# Shaping a minibinder against MoaE

The starting design is a helical minibinder of 68 residues that finds no well-defined position on its target, the molybdenum cofactor biosynthesis protein MoaE from Alphaproteobacteria. Every structure and outcome here reflects a computer prediction of the interface, not a laboratory measurement.

Target sequence: MIITELKDEPFDPGAVLAPLNRLGGGGAASFVGLVRGDDGLVELLLEHHPDMTLPSMQRLVDEAVQRWSLLGAIVLHRHGPMEPGEAIVAVGTAAAHRHAALESCAFLIDRLKTEATFWKRERFADGRTRWVEPRPSDDEAARRWGAAIAPPGPTL

Starting binder: QAEEARRAFYRAFSDFLRARKRSPDPGDPRVLRAWRVFPRAFYRLLPANGLDESPEEIFRAALRRVDQ

The two are predicted to dock like this:
């Protein structure tokens, strides 16, 4: 079972686990990202590219399934305007063992932040808006999953 | 500065459109390579243009041209 969806309306983040629990694996993992309500934020807007964002997400899910031999994976990702407390993304993974379920879930969360292209705009109670650029730490988190283990350099 | 940022944006945008027209598969390595550089060009454009246009509006118009 492989499900990757962009949602233009509020969705139930709990929907990622029940279908996966039926697959008969030894482990399932999930993560839910929520809109934070701090610093006067009243709206988070996510814009996406309808031709590129979904295929980019699908590619990441397929990579996770192959890399960890997953029994199933579900990714639901919101786009459009959201209020504090709404779910942005829900990731669910199922595998034979907990290690694969947990690692693949973390992989998807880290890689979705940088490779599933969304443009983020914040709106505040005072009416101010800003487009939020990706952070270097997001790039670092994503890179750890794809870094090849290089041989040790020569001893000086 | 504004002119240079605008030229860089349209150059990246043109490269993406050309790659996308040559390959209808969004997962093609050439499309992904062009796509990877383009979204960051948008953020460089924002200060130069006064933030009047959204990424979605720009991309929707461009996608209509590619699909024709």
């Amino acid at each position: 079972m492989i499900i990757t969806e962009l949602k233009d309306e509020p969705f139930d983040p709990g929907a990622v686990l029940a279908p996966l629990n039926r697959l008969g694996g030894g482990g399932a993992a999930s993560f839910v990202g929520l809109v934070r309500g701090d610093d006067g934020l009243v709206e988070l807007l996510l814009e996406h590219h309808p031709d590129m964002t979904l295929p980019s997400m699908q590619r990441l899910v397929d990579e996770a399934v192959q890399r960890w031999s997953l029994l199933g994976a579900i990714v639901l990702h919101r786009h459009g305007p959201m209020e504090p407390g709404e779910a942005i993304v829900a990731v669910g993974t199922a595998a034979a063992h907990r290690h694969a379920a947990l690692e693949s879930c973390a992989f998807l969360i880290d890689r979705l932040k940088t490779e599933a292209t969304f443009w983020k705009r914040e709106r505040f109670a005072d009416g101010r808006t800003r487009w939020v650029e990706p952070r270097p730490s997001d790039d670092e988190a994503a890179r750890r999953w794809g870094a090849a283990i290089a041989p040790p350099g020569p001893t000086l | 500065q504004a002119e240079e940022a605008r030229r860089a944006f349209y150059r990246a945008f043109s490269d993406f459109l050309r790659a996308r027209k040559r390959s209808p598969d969004p997962g093609d390595p050439r499309v992904l390579r062009a796509w990877r550089v383009f979204p960051r060009a948008f953020y460089r454009l924002l200060p130069a243009n006064g933030l009047d246009e959204s990424p979605e509006e720009i991309f929707r118009a461009a996608l209509r041209r590619v699909d024709q």

Each step makes several substitutions in the baseline, the best design so far, so its outcome belongs to the group. Residues are the binder's unless identified as the target's.

## Step 1: L32W, Y43R, P55N, E56A

L32W and Y43R alter helix 2, while P55N and E56A alter helix 3. Without a settled pose, the old residues have no assignable partners. Predicted binding is reduced. The variant is also unplaced, so contacts cannot explain the loss.

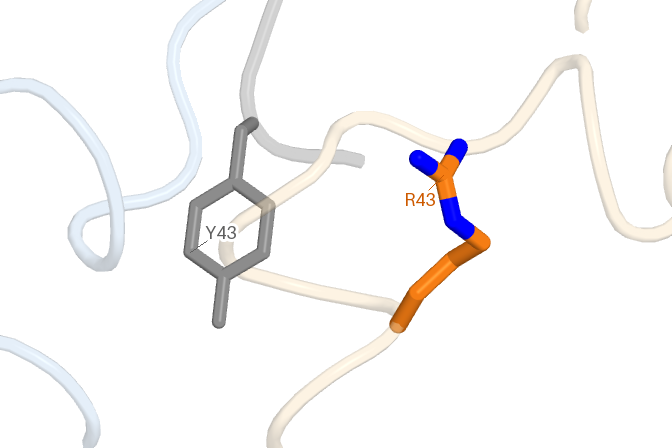
Y43R, with the old binder overlaid on the new pose, the old side chain gray and the new orange; target residues, otherwise blue, are too distant to appear. Each close-up shows one of several predicted models, with close polar atoms joined by dashes; the discussion ignores those that don't recur across predictions.

## Step 2: P26K, Y43Q, L51S

Two loop substitutions, P26K and L51S, accompany Y43Q in the unplaced starting design. The predicted effect is negative, and no reliable interface emerges to interpret.

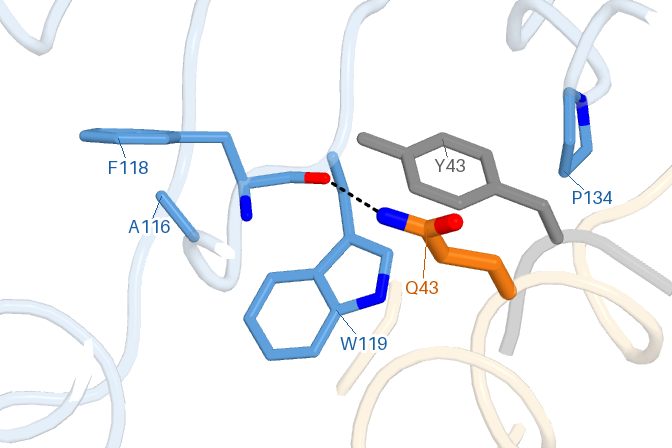
Y43Q near target A116, F118, W119 and P134, with the old binder overlaid on the new pose.

## Step 3: F42H, P55D, L63F

F42H puts a more polar ring on helix 2, while P55D and L63F add charge and bulk to helix 3. Predicted binding is reduced, with the binder's position uncertain both before and after.

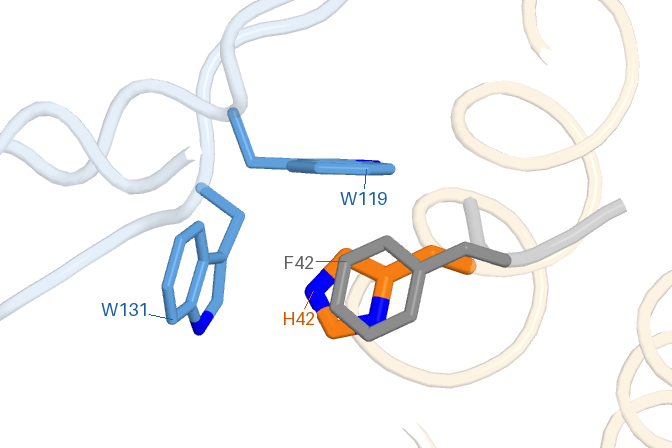
F42H with target W119 and W131.

## Step 4: Y43R, R44H, L63V

Y43R and R44H change neighbors on helix 2, and L63V shortens a side chain on helix 3. The predicted effect is negative. Neither version docks convincingly, and the starting design remains the baseline.

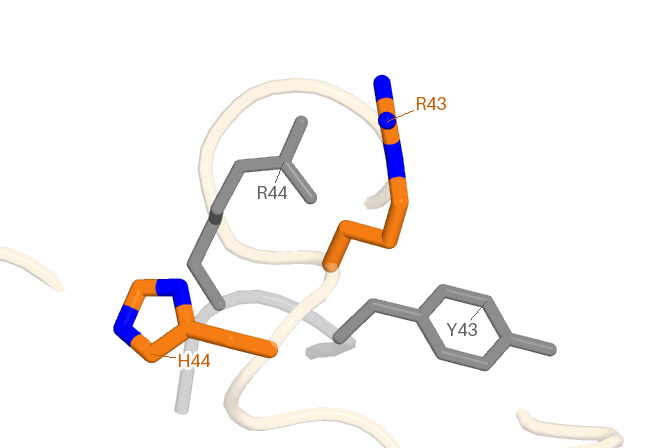
Y43R and R44H, with the old binder overlaid on the new pose and no target residue within range.

## Step 5: K21R, W35F, P39S, Y43Q

K21R on helix 1 joins W35F, P39S and Y43Q on helix 2, all at positions without defined partners. Predicted binding is greatly improved, and all four enter the baseline.

The binder now settles. F35 rests against target H49, M52 and T117. S39 meets target T117 and W119, with a backbone hydrogen bond to the latter, while Q43 lies against target W119 and P134. R21 has no consistent partner. Removing proline, which cannot donate a backbone hydrogen bond, may regularize helix 2. Y43Q also appeared in step 2, so it does not guarantee a gain.

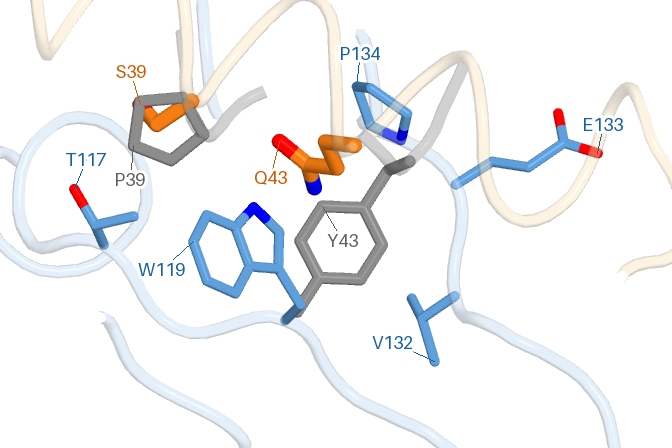
Y43Q and P39S with target T117, W119 and P134, the old binder overlaid on the new pose.

## Step 6: P26K, G27K, R33E

P26K and G27K change a loop, and R33E reverses a charge on helix 2. Only P26 has steady partners, target M52 and P55. The predicted effect is positive, and the substitutions carry forward.

K26 preserves those contacts, while K27 reaches target Q58 and forms a salt bridge with target D62. E33 remains unengaged. The new charge pair is a plausible source of the gain.

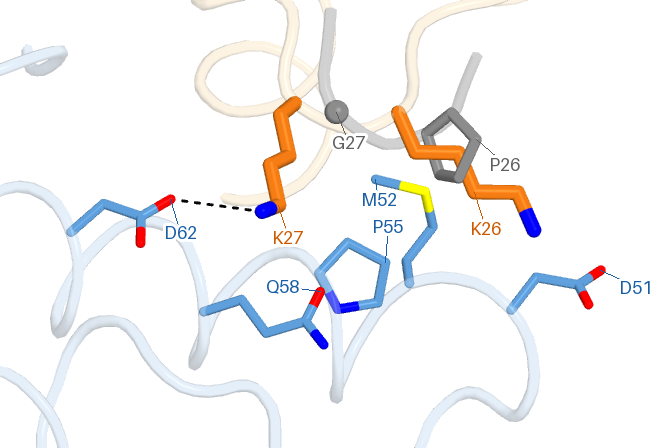
P26K and G27K with target M52, P55, Q58 and D62.

## Step 7: K26T, K27Q, R40Y, P55A

K26T and K27Q replace the loop lysines that contact target M52, P55, Q58 and D62. R40Y replaces a helix 2 arginine that touches target P134 and pairs with target D139, and P55A alters a contact with target E47. Predicted binding is reduced.

T26, Y40 and A55 retain their packing, but Q27 only grazes the target. Both salt bridges disappear, which probably contributes to the decline.

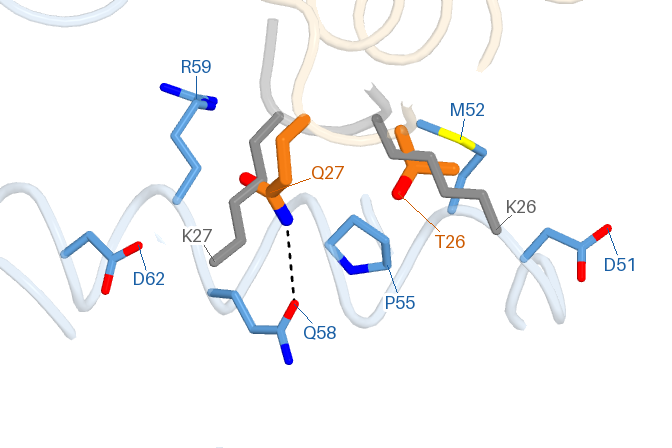
K27Q and K26T with target M52, P55, Q58, R59 and D62.

## Step 8: K26V, S39Y, L46I, L51W

K26V changes the contact with target M52 and P55, and S39Y enlarges the serine beside target T117 and W119. L46I reshapes a helix 2 contact with target W119 and W131, while L51W replaces a loop residue brushing the latter. The predicted effect is strongly negative.

Y39 hydrogen-bonds to the backbone of target F118, but the binder shifts, and both I46 and Q43 lose target W119. Tyrosine may be too large for this close approach.

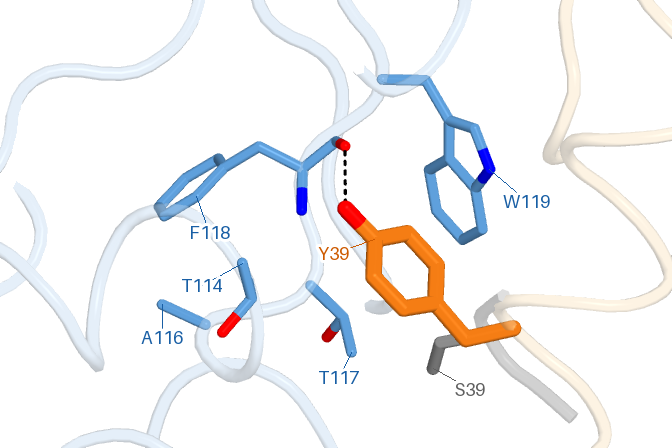
S39Y with target T117, F118 and W119.

## Step 9: K27L, R40Y, R44M, F59V

K27L and R40Y replace the partners of target D62 and D139. R44M changes a contact with target P134, and F59V shrinks a helix 3 residue resting on target W119. Predicted binding is sharply reduced.

The pose shifts, separating F16 and V31 from target M52. L27 meets target P55, M44 keeps its partner, and V59 scarcely reaches the surface. Y40 hydrogen-bonds to target D139, which apparently cannot offset the lost salt bridges and packing.

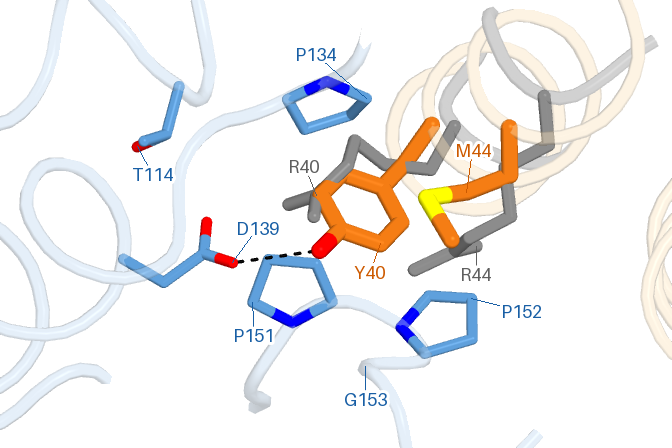
R40Y and R44M with target P134, D139 and P151.

## Step 10: L32F, F35Y, Q43Y, R44S

Along helix 2, L32F enlarges a residue touching target S56, R59 and I149, and F35Y adds a hydroxyl beside target H49, M52 and T117. Q43Y and R44S replace residues resting on target P134, with Q43 also on target W119. The predicted effect is negative.

The binder docks differently. F32 moves toward target E115, Y35 hydrogen-bonds to target T117, Y43 bonds to the backbone of target K120 and V132, and S44 disengages. The bulkier side chains may force a less favorable arrangement despite the new bonds.

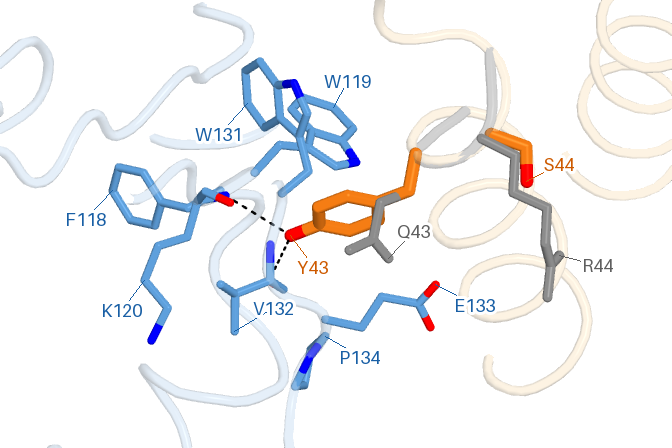
Q43Y and R44S with target W119, K120, V132 and P134, the old binder overlaid on the new pose.

## Step 11: V31I, R36K, Q43L, F59N

V31I modifies a contact with target M52, and R36K a glancing one with target E115. Q43L and F59N replace two partners of target W119. Predicted binding is greatly reduced, and the binder loses its defined position. Changing polarity around that tryptophan may be responsible, though no reliable contacts remain to confirm it.

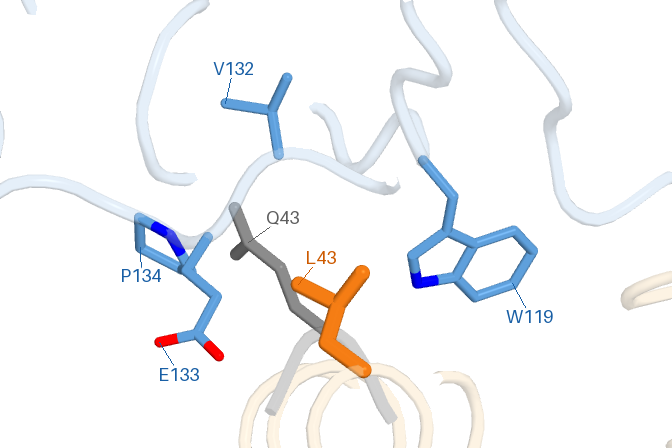
Q43L with target W119, V132, E133 and P134.

## Step 12: K26L, S39R, P55D

K26L removes a charge beside target M52 and P55. S39R adds one beside target T117 and W119, and P55D places an acid where the binder touches target E47. The predicted effect is strongly negative, leaving no dependable pose. Crowding at position 39, as suspected with tyrosine, and repulsion from target E47 are both possible causes.

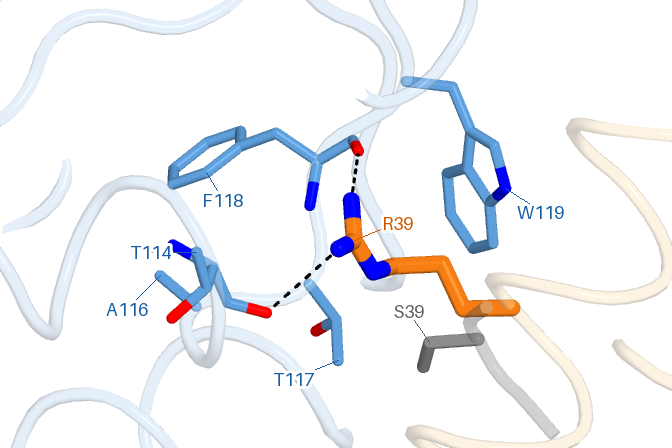
S39R with target T117, F118 and W119.

## Step 13: A2R, R36I, F42L, F59M

A2R changes a noncontacting position on helix 1, and R36I replaces the arginine skimming target E115. F42L and F59M exchange rings on target W119 for aliphatic side chains. Predicted binding is improved, giving a new baseline.

I36 fits against target E115 and I149. L42 and M59 retain target W119, M59 adds target H49, and F35 gains target S56. R2 has no regular partner. Closer nonpolar packing likely explains the benefit.

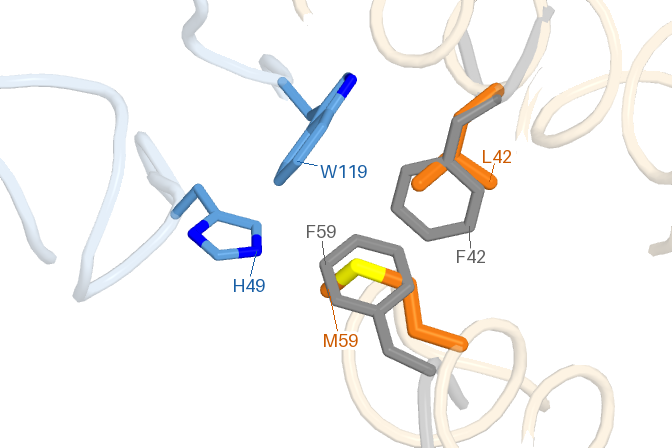
F59M and F42L with target H49 and W119.

## Step 14: R30H, I36R, R40T, E53I

I36R and R40T replace residues that together engage target E115, D139 and I149. R30H changes an unengaged helix 2 position, and E53I a loop residue grazing target W131. Predicted binding is markedly reduced.

H30 and I53 behave like their predecessors, but R36 and T40 lose steady contact. Those losses seem to outweigh a new salt bridge from R20 to target D51 and new hydrogen bonds to target E47.

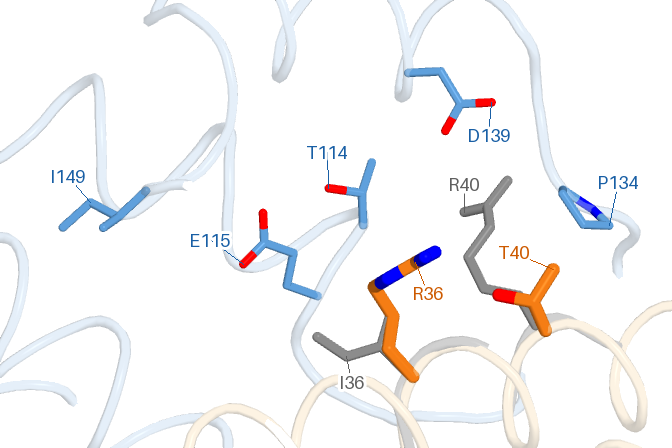
I36R and R40T with target E115, D139 and I149.

## Step 15: D15R, R20Q, R22M, V37L

D15R, R20Q and R22M lie on helix 1, and V37L on helix 2. D15, R20 and V37 lightly brush target P154, M52 and A150, respectively, while R22 has no steady partner. Predicted binding is essentially unchanged, so the baseline stays.

L37 gains target P152, while the others make little or no contact. These positions appear peripheral.

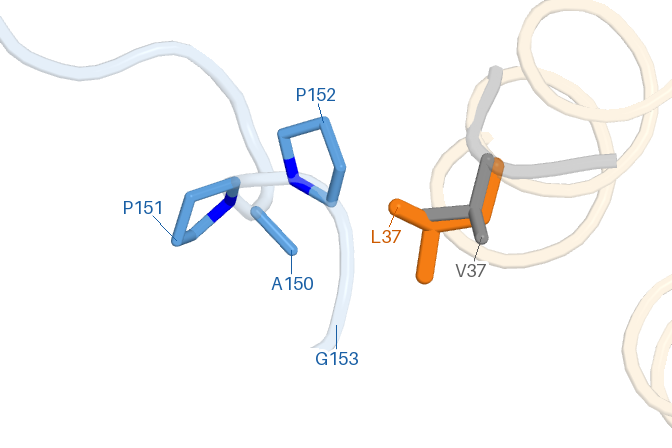
V37L with target A150, P151, P152 and G153.

## Step 16: R18E, L32I, P47A, L51S

On helix 2, L32I alters a contact with target S56 and R59, and P47A one with target E133. R18E and L51S change residues lacking consistent partners. The predicted effect is positive, and all four are kept.

I32 and A47 preserve their contacts, S51 skims target W131, and E18 stays unengaged. Elsewhere, R20 settles on target M52, R40 meets target P134, and Q43 hydrogen-bonds to the backbone of target V132. Removing the proline may let helix 2 seat more closely.

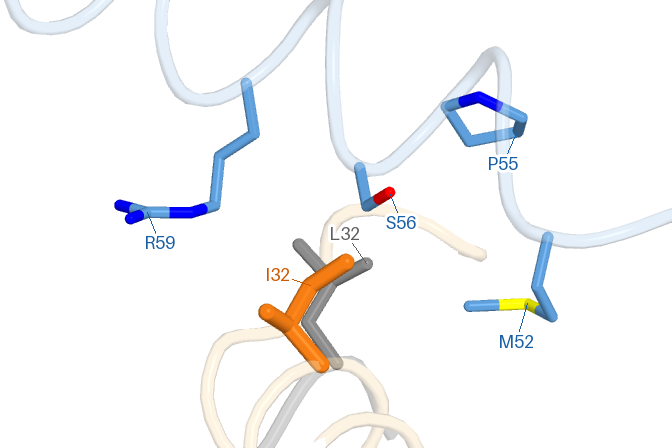
L32I with target M52, P55, S56 and R59.

## Step 17: I32V, F35R, Q43L, E53I

I32V shortens the residue on target S56 and R59, and F35R introduces charge beside target H49, M52 and S56. Q43L replaces the amide bonded to target V132, and E53I changes a light contact with target W131. The predicted effect is strongly negative.

The binder no longer docks reliably. Burying arginine is probably costly, and leucine lacks glutamine's hydrogen-bonding side chain. Q43L also accompanied the lost pose in step 11, though it is never tested alone.

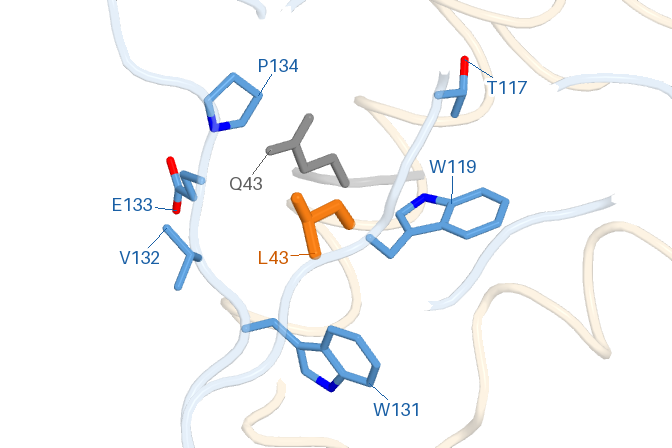
Q43L with target W119, W131, V132 and P134.

## Step 18: R20L, K26Y, K27L, A61K

R20L and K26Y replace partners of target M52, and K27L replaces the lysine at target Q58 and D62. A61K changes a noncontacting helix 3 position. Predicted binding is reduced.

Y26 adds target D51 and L27 meets target P55, but neither L20 nor K61 makes steady contact. Losing the salt bridge to target D62 is a likely cost, consistent with steps 7 and 9.

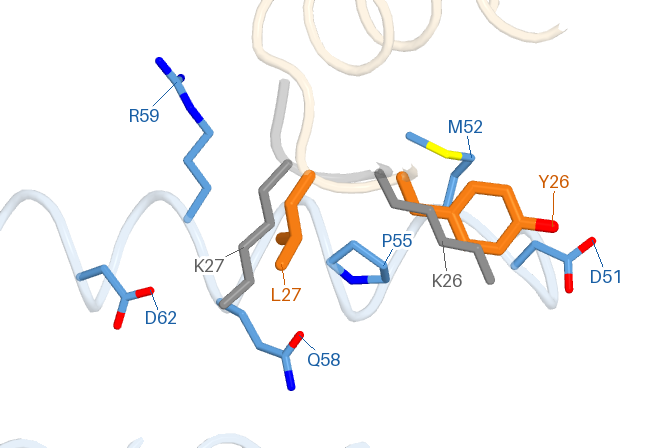
K26Y and K27L with target D51, M52, P55 and D62.

## What MoaE wants from a binder

The best design combines steps 5, 6, 13 and 16. Its interface is modelled with confidence, and predicted binding is greatly improved over the start.

Final binder: QREEARRAFYRAFSDFLEARRRSPDKKDPRVIEAFIVFSRALQRLLAANGSDESPEEIMRAALRRVDQ

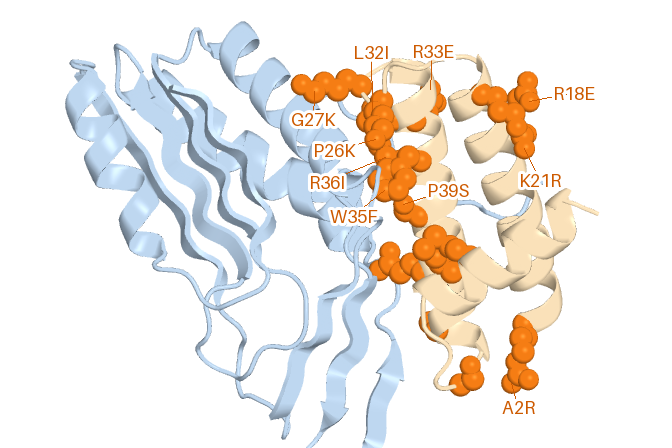
The final complex, with the target pale blue, the binder pale orange and side chains that differ from the start as orange spheres.

The predictions favor an interface carried by helix 2. Nonpolar V31, I32, F35 and F38 cover the region of target H49, M52 and S56, while I36 meets target E115 and I149. L42 and L46, supported by P55 and M59 from helix 3, gather around target W119. Beside them, the favored residues are a small serine at 39 and a glutamine at 43 that can bond to the target backbone. Positive side chains at 27 and 40 complement target D62 and D139.

The predictions disfavor combinations that put bulk at 39, charge at 35 or leucine at 43, or that remove these salt bridges. They favor designs without the helix 2 prolines at 39 and 47. Because substitutions always arrive in groups, each preference remains an inference, but added contacts repeatedly fail to help when they displace the established pose.